# Mutations at an antibody interface with the Rho-binding antiterminator

The target is the Rho-binding antiterminator of Gammaproteobacteria: MSDYQRISCEAHSVYELAIMRNQSIEVTINGKPQTIQPQDIVSKSGEEFLIFLDKEDTRKELRADQIILTL

The starting antibody Fv, numbered sequentially along each chain, is: VH: QVQLQESGPGLVKPSQTLSLTCSFSGFSDSSYSLSIGWIRQPSGKGLEWLAHIDWDGDTLYNPSLKSRLTISKDTSKNQVSLKITSVTAADTAVYFCARGLFSVLRYISWGQGTLVTVSS VL: DIQMTQSTSSLSASVGDRVTITCRASQSVGNYLNWYQQKPGKAVKLLIYPASRLQSGVPSRFSGSGSGTDYTLTISSLQQEDFATYFCQQDYSLPATFGQGTKLEIK

The two are predicted to dock like this:
Amino acid sequence: MSDYQRISCEAHSVYELAIMRNQSIEVTINGKPQTIQPQDIVSKSGEEFLIFLDKEDTRKELRADQIILTL
Amino acid sequence: QVQLQESGPGLVKPSQTLSLTCSFSGFSDSSYSLSIGWIRQPSGKGLEWLAHIDWDGDTLYNPSLKSRLTISKDTSKNQVSLKITSVTAADTAVYFCARGLFSVLRYISWGQGTLVTVSS
Amino acid sequence: DIQMTQSTSSLSASVGDRVTITCRASQSVGNYLNWYQQKPGKAVKLLIYPASRLQSGVPSRFSGSGSGTDYTLTISSLQQEDFATYFCQQDYSLPATFGQGTKLEIK
Repeated sequence: MSDYQRISCEAHSVYELAIMRNQSIEVTINGKPQTIQPQDIVSKSGEEFLIFLDKEDTRKELRADQIILTL
Repeated sequence: QVQLQESGPGLVKPSQTLSLTCSFSGFSDSSYSLSIGWIRQPSGKGLEWLAHIDWDGDTLYNPSLKSRLTISKDTSKNQVSLKITSVTAADTAVYFCARGLFSVLRYISWGQGTLVTVSS
Repeated sequence: DIQMTQSTSSLSASVGDRVTITCRASQSVGNYLNWYQQKPGKAVKLLIYPASRLQSGVPSRFSGSGSGTDYTLTISSLQQEDFATYFCQQDYSLPATFGQGTKLEIK
């Protein structure tokens, strides 16, 4: 069992809107800034995961708490 | 725009399995997935969330009822079904299906509900 | 389970009044709090999400506020069509849970 904590509702709303509008957003993953295009939010065993396309249009899935949203 | 309609048996005897169907239409799938949840409301009481299924078929259940609940979808018929086993009078309620987005348990479009009465 | 309490079950008011409906969670819900409106014979309508954002098509006289465990829905100038039952709901953790509802009636 991980120490997962749900992301802020503000960050969640940014992902929701980006998905609905087919927009890319700026995030940091493993300390590295990048542009992603969110595709979906899924729940697995009480943990949320973001489905997104990276800059090469490759579909990725990460637990949402591992992504830092750059405002 | 998205329209949802519940159908169910109206009357069910105790210990039987209650089966409900949510039919949906007016859905555009151009950019994101459909998710459906079931919520019930006993007469004069509040709402109780039961179950949720996303477009990938992943399911979430109210833990207090999980052993009795099964949610499933039939994409060829644009339908989502909920089954509740071993019903009692406590299962008497208006049952709603509702559309969420993604796996979020926030419901933006609701059906009008279908009454199910559990009685001998 | 996170329990949602709406301490007022029924509230009487007149057209033009400012109305405040309260909701308390048994633990913090991190602003993951929604408000719904229910009228007899009509589909339930989402008004406010996550705690203060107004759903598309909802009149600006509706507003949400709060944080942590304490949340409010305010109607700044009550209209005839606003007489309904209002529910708060958390979607912070499983299971999603609702308040018991506050019925807003004509005085």

All structures, and all judgements of stronger, weaker or unchanged binding, are computed rather than measured.

## The target's Arg6 loop and Ile41 strand

Step 1 combines VL G30M and D91Y. VL Gly30 grazes target Cys9, and the backbone of VL Asp91 hydrogen-bonds to target Arg6. The variant is predicted to greatly underperform the parent sequence, meaning the best design so far. No reliable pose emerges; the added bulk may crowd the target's loop.

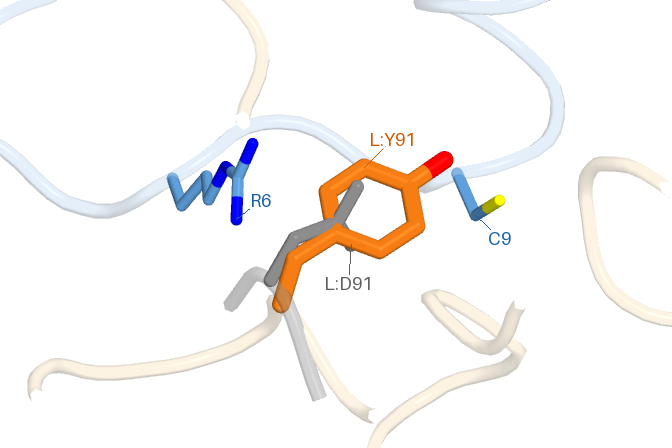
VL D91Y is shown near target Arg6 and Cys9, with the old side chain gray, the new one orange and target residues blue. The close-ups each come from a single predicted structure, whose polar contacts are dashed; the text follows the consensus of the predictions, so the two can differ.

Step 2 pairs VH S103R with VL Y92N. VH Ser103 hydrogen-bonds to the target backbone at Ile41 and Ser43 and rests on Val42, while VL Tyr92 meets target Arg6 through packing and a backbone hydrogen bond. Predicted affinity goes down sharply. The binder cannot be placed with confidence, perhaps because arginine is too long to sit against the strand.

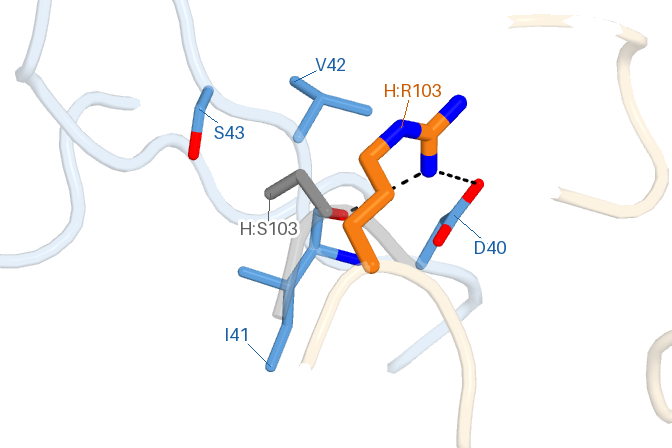
VH S103R is shown with target Asp40 through Ser43.

Step 3 introduces VL Y32D and R53S. VL Tyr32 lies against target Arg6, Ser8, Cys9 and His12 and hydrogen-bonds to the backbone of Ile7 and Ser8; VL Arg53 bonds to target Ser13. The modelled outcome for target engagement is a large loss, with no dependable pose. Aspartate probably cannot replace the ring's broad contact.

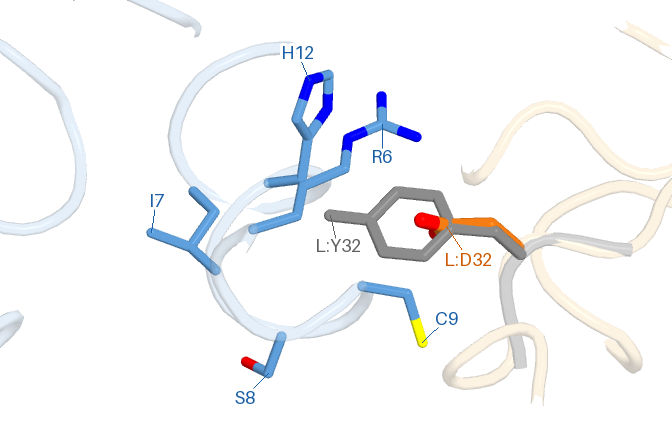
VL Y32D is overlaid on the parent pose beside target Arg6 through Cys9 and His12.

## The helix around target Glu16 and Met20

Step 4 makes VH L101M and VL R53D. VH Leu101 only brushes target Met20, and VL Arg53 bonds to target Ser13. Relative to the parent sequence, computed affinity increases, and both mutations are carried forward.

In a shifted pose, VH Met101 packs against target Met20 and VL Asp53 forms a salt bridge with target Arg21. Target Asp40 gains a hydrogen bond from the VH Ser33 backbone and is no longer close to the like-charged VH Asp56, although VH Ser103 gives up bonds to the target backbone. Better charge matching and hydrophobic packing plausibly outweigh that cost, but neither mutation can be credited alone.

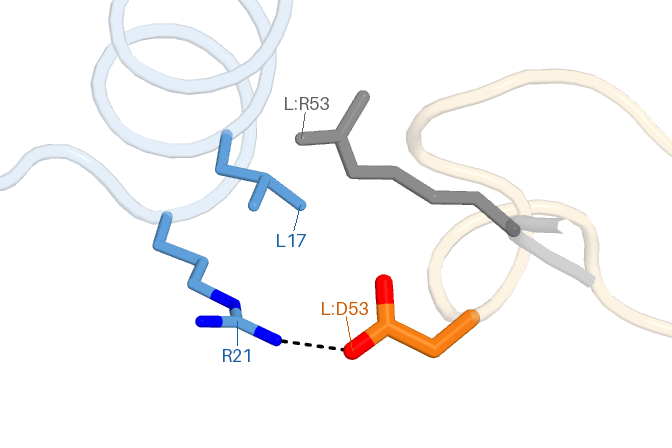
VL R53D is shown near target Leu17 and Arg21, with the old binder overlaid on the new pose.

Step 5 tests VH Y32N and VL L54I. VH Tyr32 lightly contacts target Met20 and Asp40, whereas VL Leu54 packs against target Leu17, Met20 and Arg21. The variant is expected to bind more weakly than the parent sequence. VH Asn32 skims target Asp40 and Arg59, VL Ile54 keeps no stable contact, and VH Ser33 loses its backbone bond. Isoleucine's earlier branching may fit the helix less well.

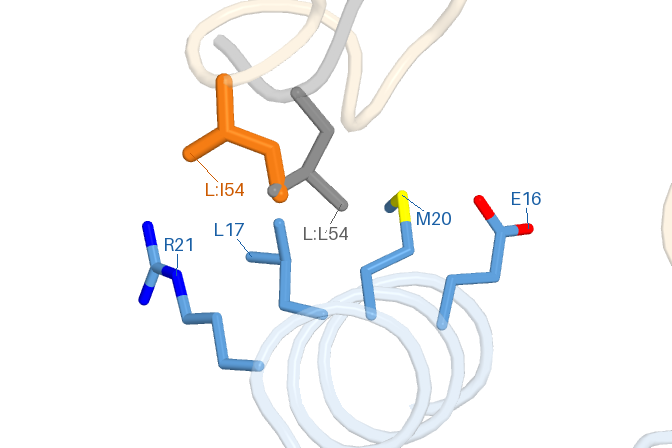
VL L54I is shown with target Glu16, Leu17, Met20 and Arg21.

Step 6 combines VH Y32D, at that same lightly engaged tyrosine, with VL Y92W, where the backbone bonds to target Arg6. The binder is predicted to fall far short of the parent sequence and lacks a credible pose. Repulsion from target Asp40 or tryptophan's bulk could be responsible.

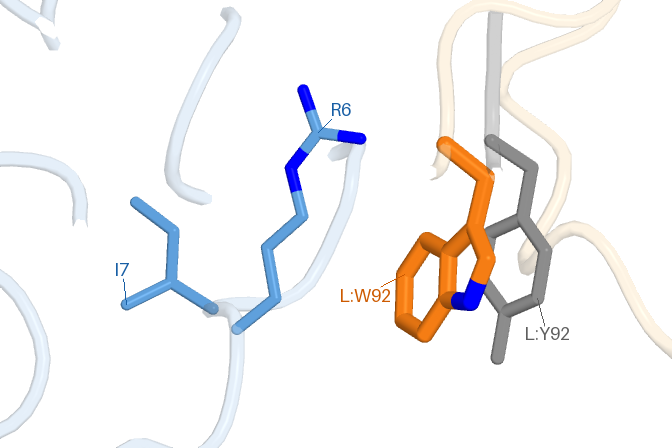
VL Y92W is shown beside target Arg6 and Ile7.

Step 7 introduces VH D54S and V104R. VH Asp54 scarcely reaches target Ser43, and VH Val104 rests against target His12. Predicted affinity goes up, and both mutations enter the parent sequence.

VH Arg104 retains the packing and adds a salt bridge to target Glu16, while the VH Phe102 backbone gains a hydrogen bond to target His12. VH Ser54 makes no lasting contact. The new charge pair may outweigh the arginine's proximity to positive target Arg6, though removing an aspartate near this acidic target could also help.

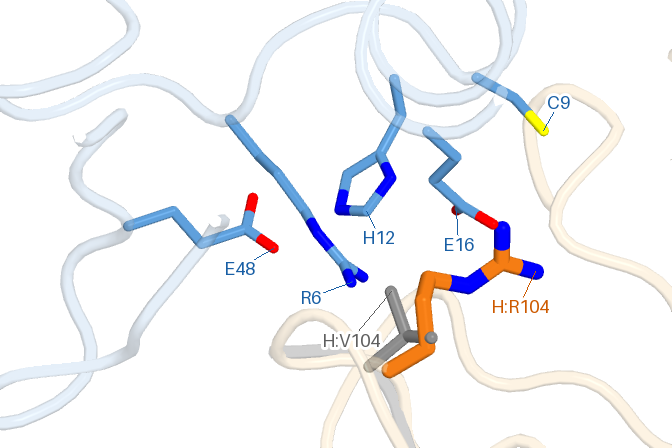
VH V104R is shown among target Arg6, His12, Glu16 and Glu48.

## The light-chain face

Step 8 makes VL Y32N and P50Y. VL Tyr32 still covers the target's Arg6 loop and His12, while VL Pro50 just reaches target Leu17. The computed outcome is a severe loss of engagement. No trustworthy pose remains, so the missing ring and crowding by the new tyrosine are both possible causes.

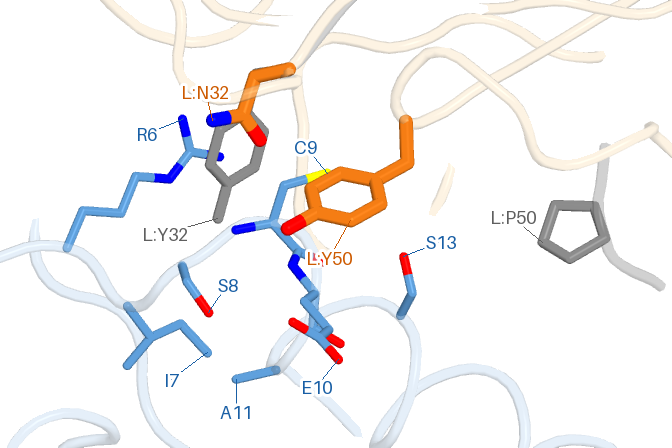
VL Y32N and P50Y are overlaid on the parent pose near target Arg6 through Ala11 and Ser13.

Step 9 replaces the same ring through VL Y32K and adds VL D91E, where the backbone bonds to target Arg6. Against the parent sequence, modelled affinity decreases steeply, and the pose is unresolved. Acidic, neutral and basic replacements of VL Tyr32 all accompany large losses, suggesting that its shape matters more than charge.

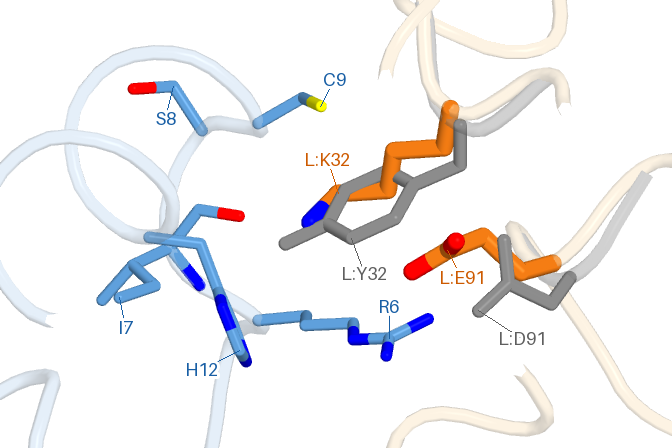
VL Y32K and D91E are overlaid on the parent pose near target Arg6 through Cys9 and His12.

## The heavy-chain loops between helix and strand

Step 10 pairs VH S103E with VL L54S. VH Ser103 now sits against target Ile41, Val42 and Glu48, hydrogen-bonding to the last, and VL Leu54 contacts target Met20. The variant is predicted to bind far more weakly. VH Glu103 lies against target Val42 and Ser43 without that hydrogen bond, VL Ser54 disengages, and target His12 loses contacts with VH Phe102 and VL Tyr32. Repulsion between the glutamates and lost hydrophobic cover are likely contributors.

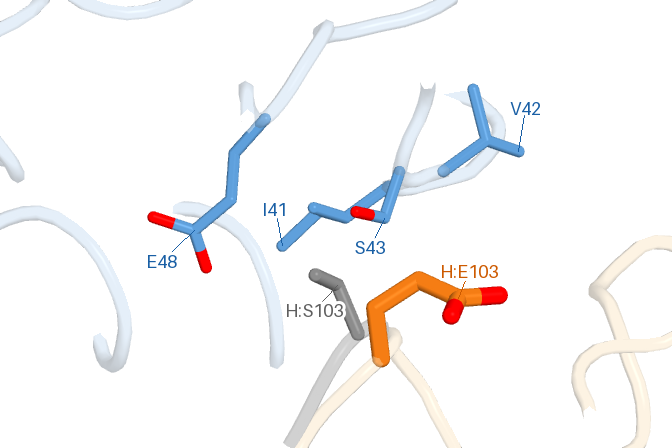
VH S103E is shown with target Ile41, Val42, Ser43 and Glu48.

Step 11 tests VH D56S and VL Y92G. VH Asp56 grazes target Ser43, and VL Tyr92 makes its backbone bond to target Arg6. In the model, the binder greatly underperforms the parent sequence and finds no reliable placement. Glycine could keep a backbone bond in principle, but may loosen the loop presenting it.

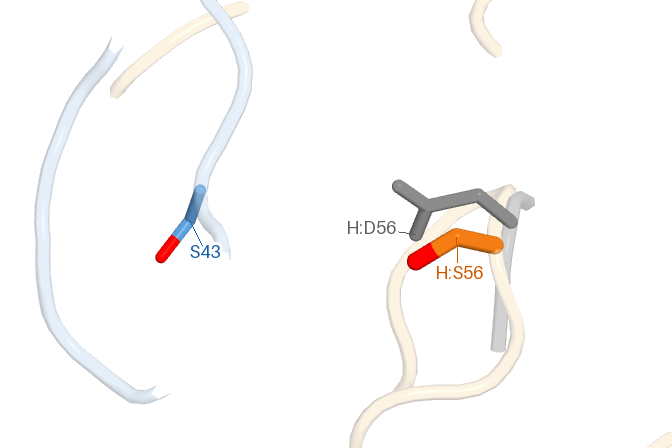
VH D56S is overlaid on the parent pose beside target Ser43.

Step 12 adds a hydroxyl through VH F102Y and removes one through VL Y92F, beside target Arg6. VH Phe102 packs against target Glu16, Ile19, Met20 and Ile41, bridging helix and strand. Expected affinity drops sharply, leaving the pose uncertain. This largely nonpolar site may reject a hydroxyl, although the light-chain mutation cannot be excluded.

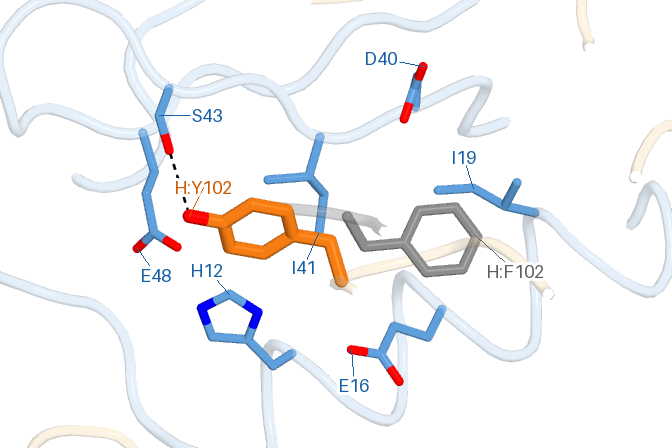
VH F102Y is shown among target His12, Glu16, Ile19 and Ile41.

Step 13 introduces VH D58W and VL P50L. VH Asp58 skims target Ser43 through Gly46, and VL Pro50 brushes target Leu17. The predicted effect on engagement is a large loss, without a convincing pose. Such faint original contacts do not explain the result.

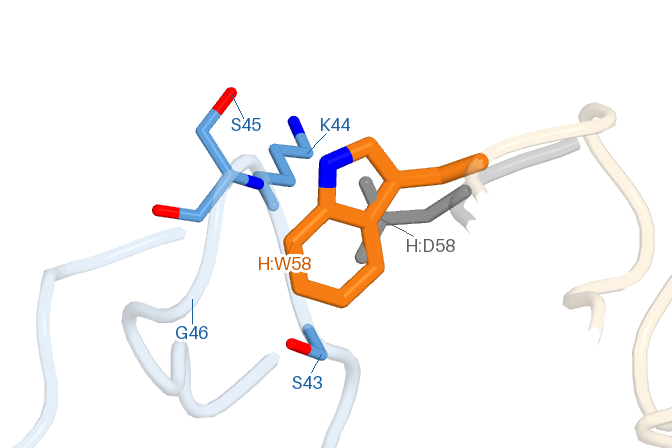
VH D58W is overlaid on the parent pose near target Ser43 through Gly46.

Step 14 combines VH S33A and VL Y49G. VH Ser33 hydrogen-bonds to target Asp40 through both backbone and side chain, and the framework residue VL Tyr49 lies on target Met20. Computed affinity decreases greatly from that of the parent sequence. No pose is well supported; losing the hydroxyl, the ring or both probably removes useful anchorage.

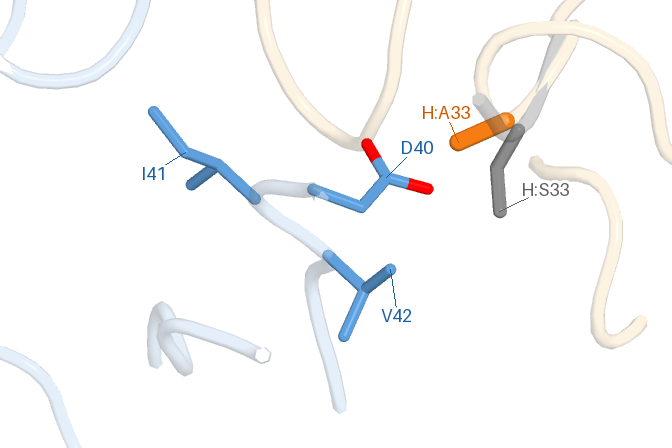
VH S33A is overlaid on the parent pose beside target Asp40, Ile41 and Val42.

Step 15 makes VH F102Q and S103W, changing neighbours that together span the target's helix, Ile41, Val42 and Glu48. The variant is expected to bind much more weakly and cannot be positioned reliably. Polar glutamine probably suits the hydrophobic patch poorly, and tryptophan may overfill the serine's space.

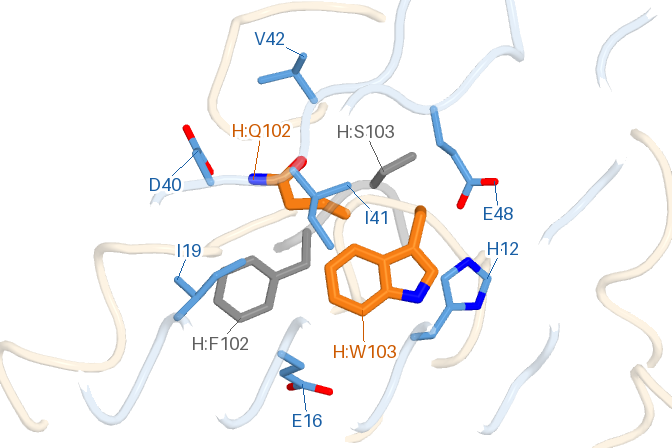
VH F102Q and S103W are shown with target Glu16, Ile19, Ile41, Val42 and Glu48.

Step 16 pairs VH D58E, which borders target Ser43 through Gly46, with VH F102H, at the ring bridging helix and strand. The binder is predicted to perform far below the parent sequence, with no settled pose. Histidine is aromatic but polar, which suggests that a ring alone is insufficient here.

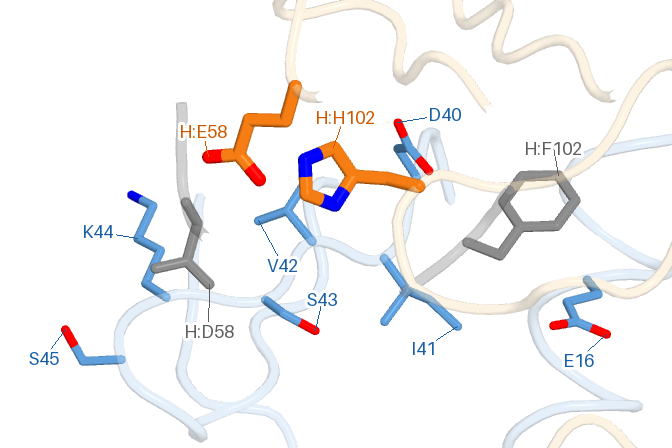
VH F102H and D58E are shown with target Glu16 and Asp40 through Ser45.

Step 17 tests VH D56E, in faint contact with target Ser43, and VH S103I, at the serine bonded to target Glu48. Modelled affinity falls steeply, and the complex is poorly defined. Like arginine, glutamate and tryptophan, isoleucine is larger than serine and lacks its hydroxyl, a plausible common cause.

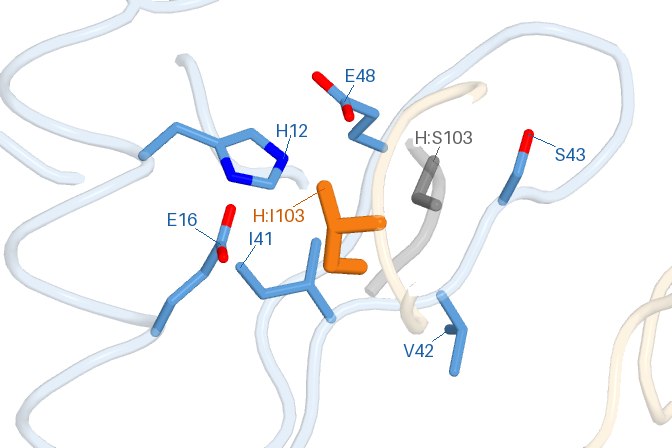
VH S103I is overlaid on the parent pose near target Ile41, Val42, Ser43 and Glu48.

Step 18 introduces VH D58S and L60Y. VH Asp58 skims target Ser43 through Gly46, while VH Leu60 has no persistent contact. Predicted engagement is essentially unchanged, and the parent sequence is retained. VH Tyr60 hydrogen-bonds to target Ser43 and VH Ser58 grazes target Ser45, but VL Tyr32 loses its packing on target His12, so gain and loss may cancel.

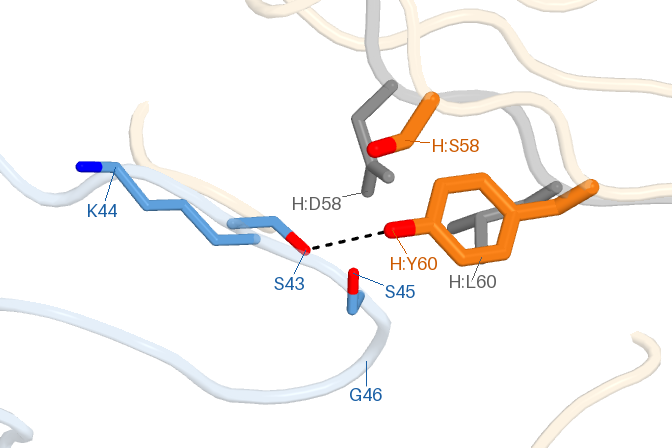
VH D58S and L60Y are shown beside target Ser43 through Gly46.

## The interface as a whole

The best design carries VH D54S, L101M and V104R with VL R53D, from steps 4 and 7: VH: QVQLQESGPGLVKPSQTLSLTCSFSGFSDSSYSLSIGWIRQPSGKGLEWLAHISWDGDTLYNPSLKSRLTISKDTSKNQVSLKITSVTAADTAVYFCARGMFSRLRYISWGQGTLVTVSS VL: DIQMTQSTSSLSASVGDRVTITCRASQSVGNYLNWYQQKPGKAVKLLIYPASDLQSGVPSRFSGSGSGTDYTLTISSLQQEDFATYFCQQDYSLPATFGQGTKLEIK

It is predicted to bind far better than the starting design, with moderate confidence in the modelled interface.

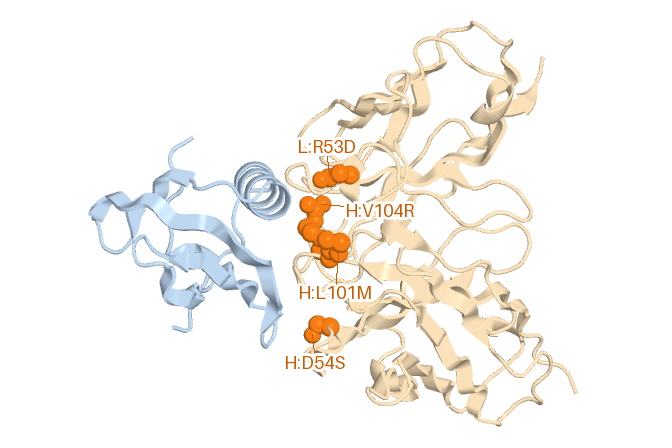
The final complex shows the target in pale blue, the binder in pale orange and side chains differing from the start as orange spheres.

The predictions favor a third VH loop that joins the target's helix to its strand. This calls for a nonpolar ring at VH Phe102, a small hydrogen-bonding side chain at VH Ser103, and positive charges at VH Arg104 and Arg106 facing target Glu16. On the flanks, they favor the VH Ser33 hydroxyl at target Asp40, the VL Tyr32 ring across the target's Arg6 loop, and undisturbed backbone bonds from VL Asp91 and Tyr92. Around target Met20, they favor hydrophobic cover from VL Tyr49, Ala51 and Leu54. VH Met101 and VL Asp53 are favored as a pair, although their initial contacts are not prominent in the final model.

Because every step changes two residues, these preferences remain inferences. The predictions disfavor polar replacements of VH Phe102, larger residues at VH Ser103, loss of the VL Tyr32 ring, and substitutions at VL Pro50, Leu54, Asp91 or Tyr92, even seemingly conservative ones.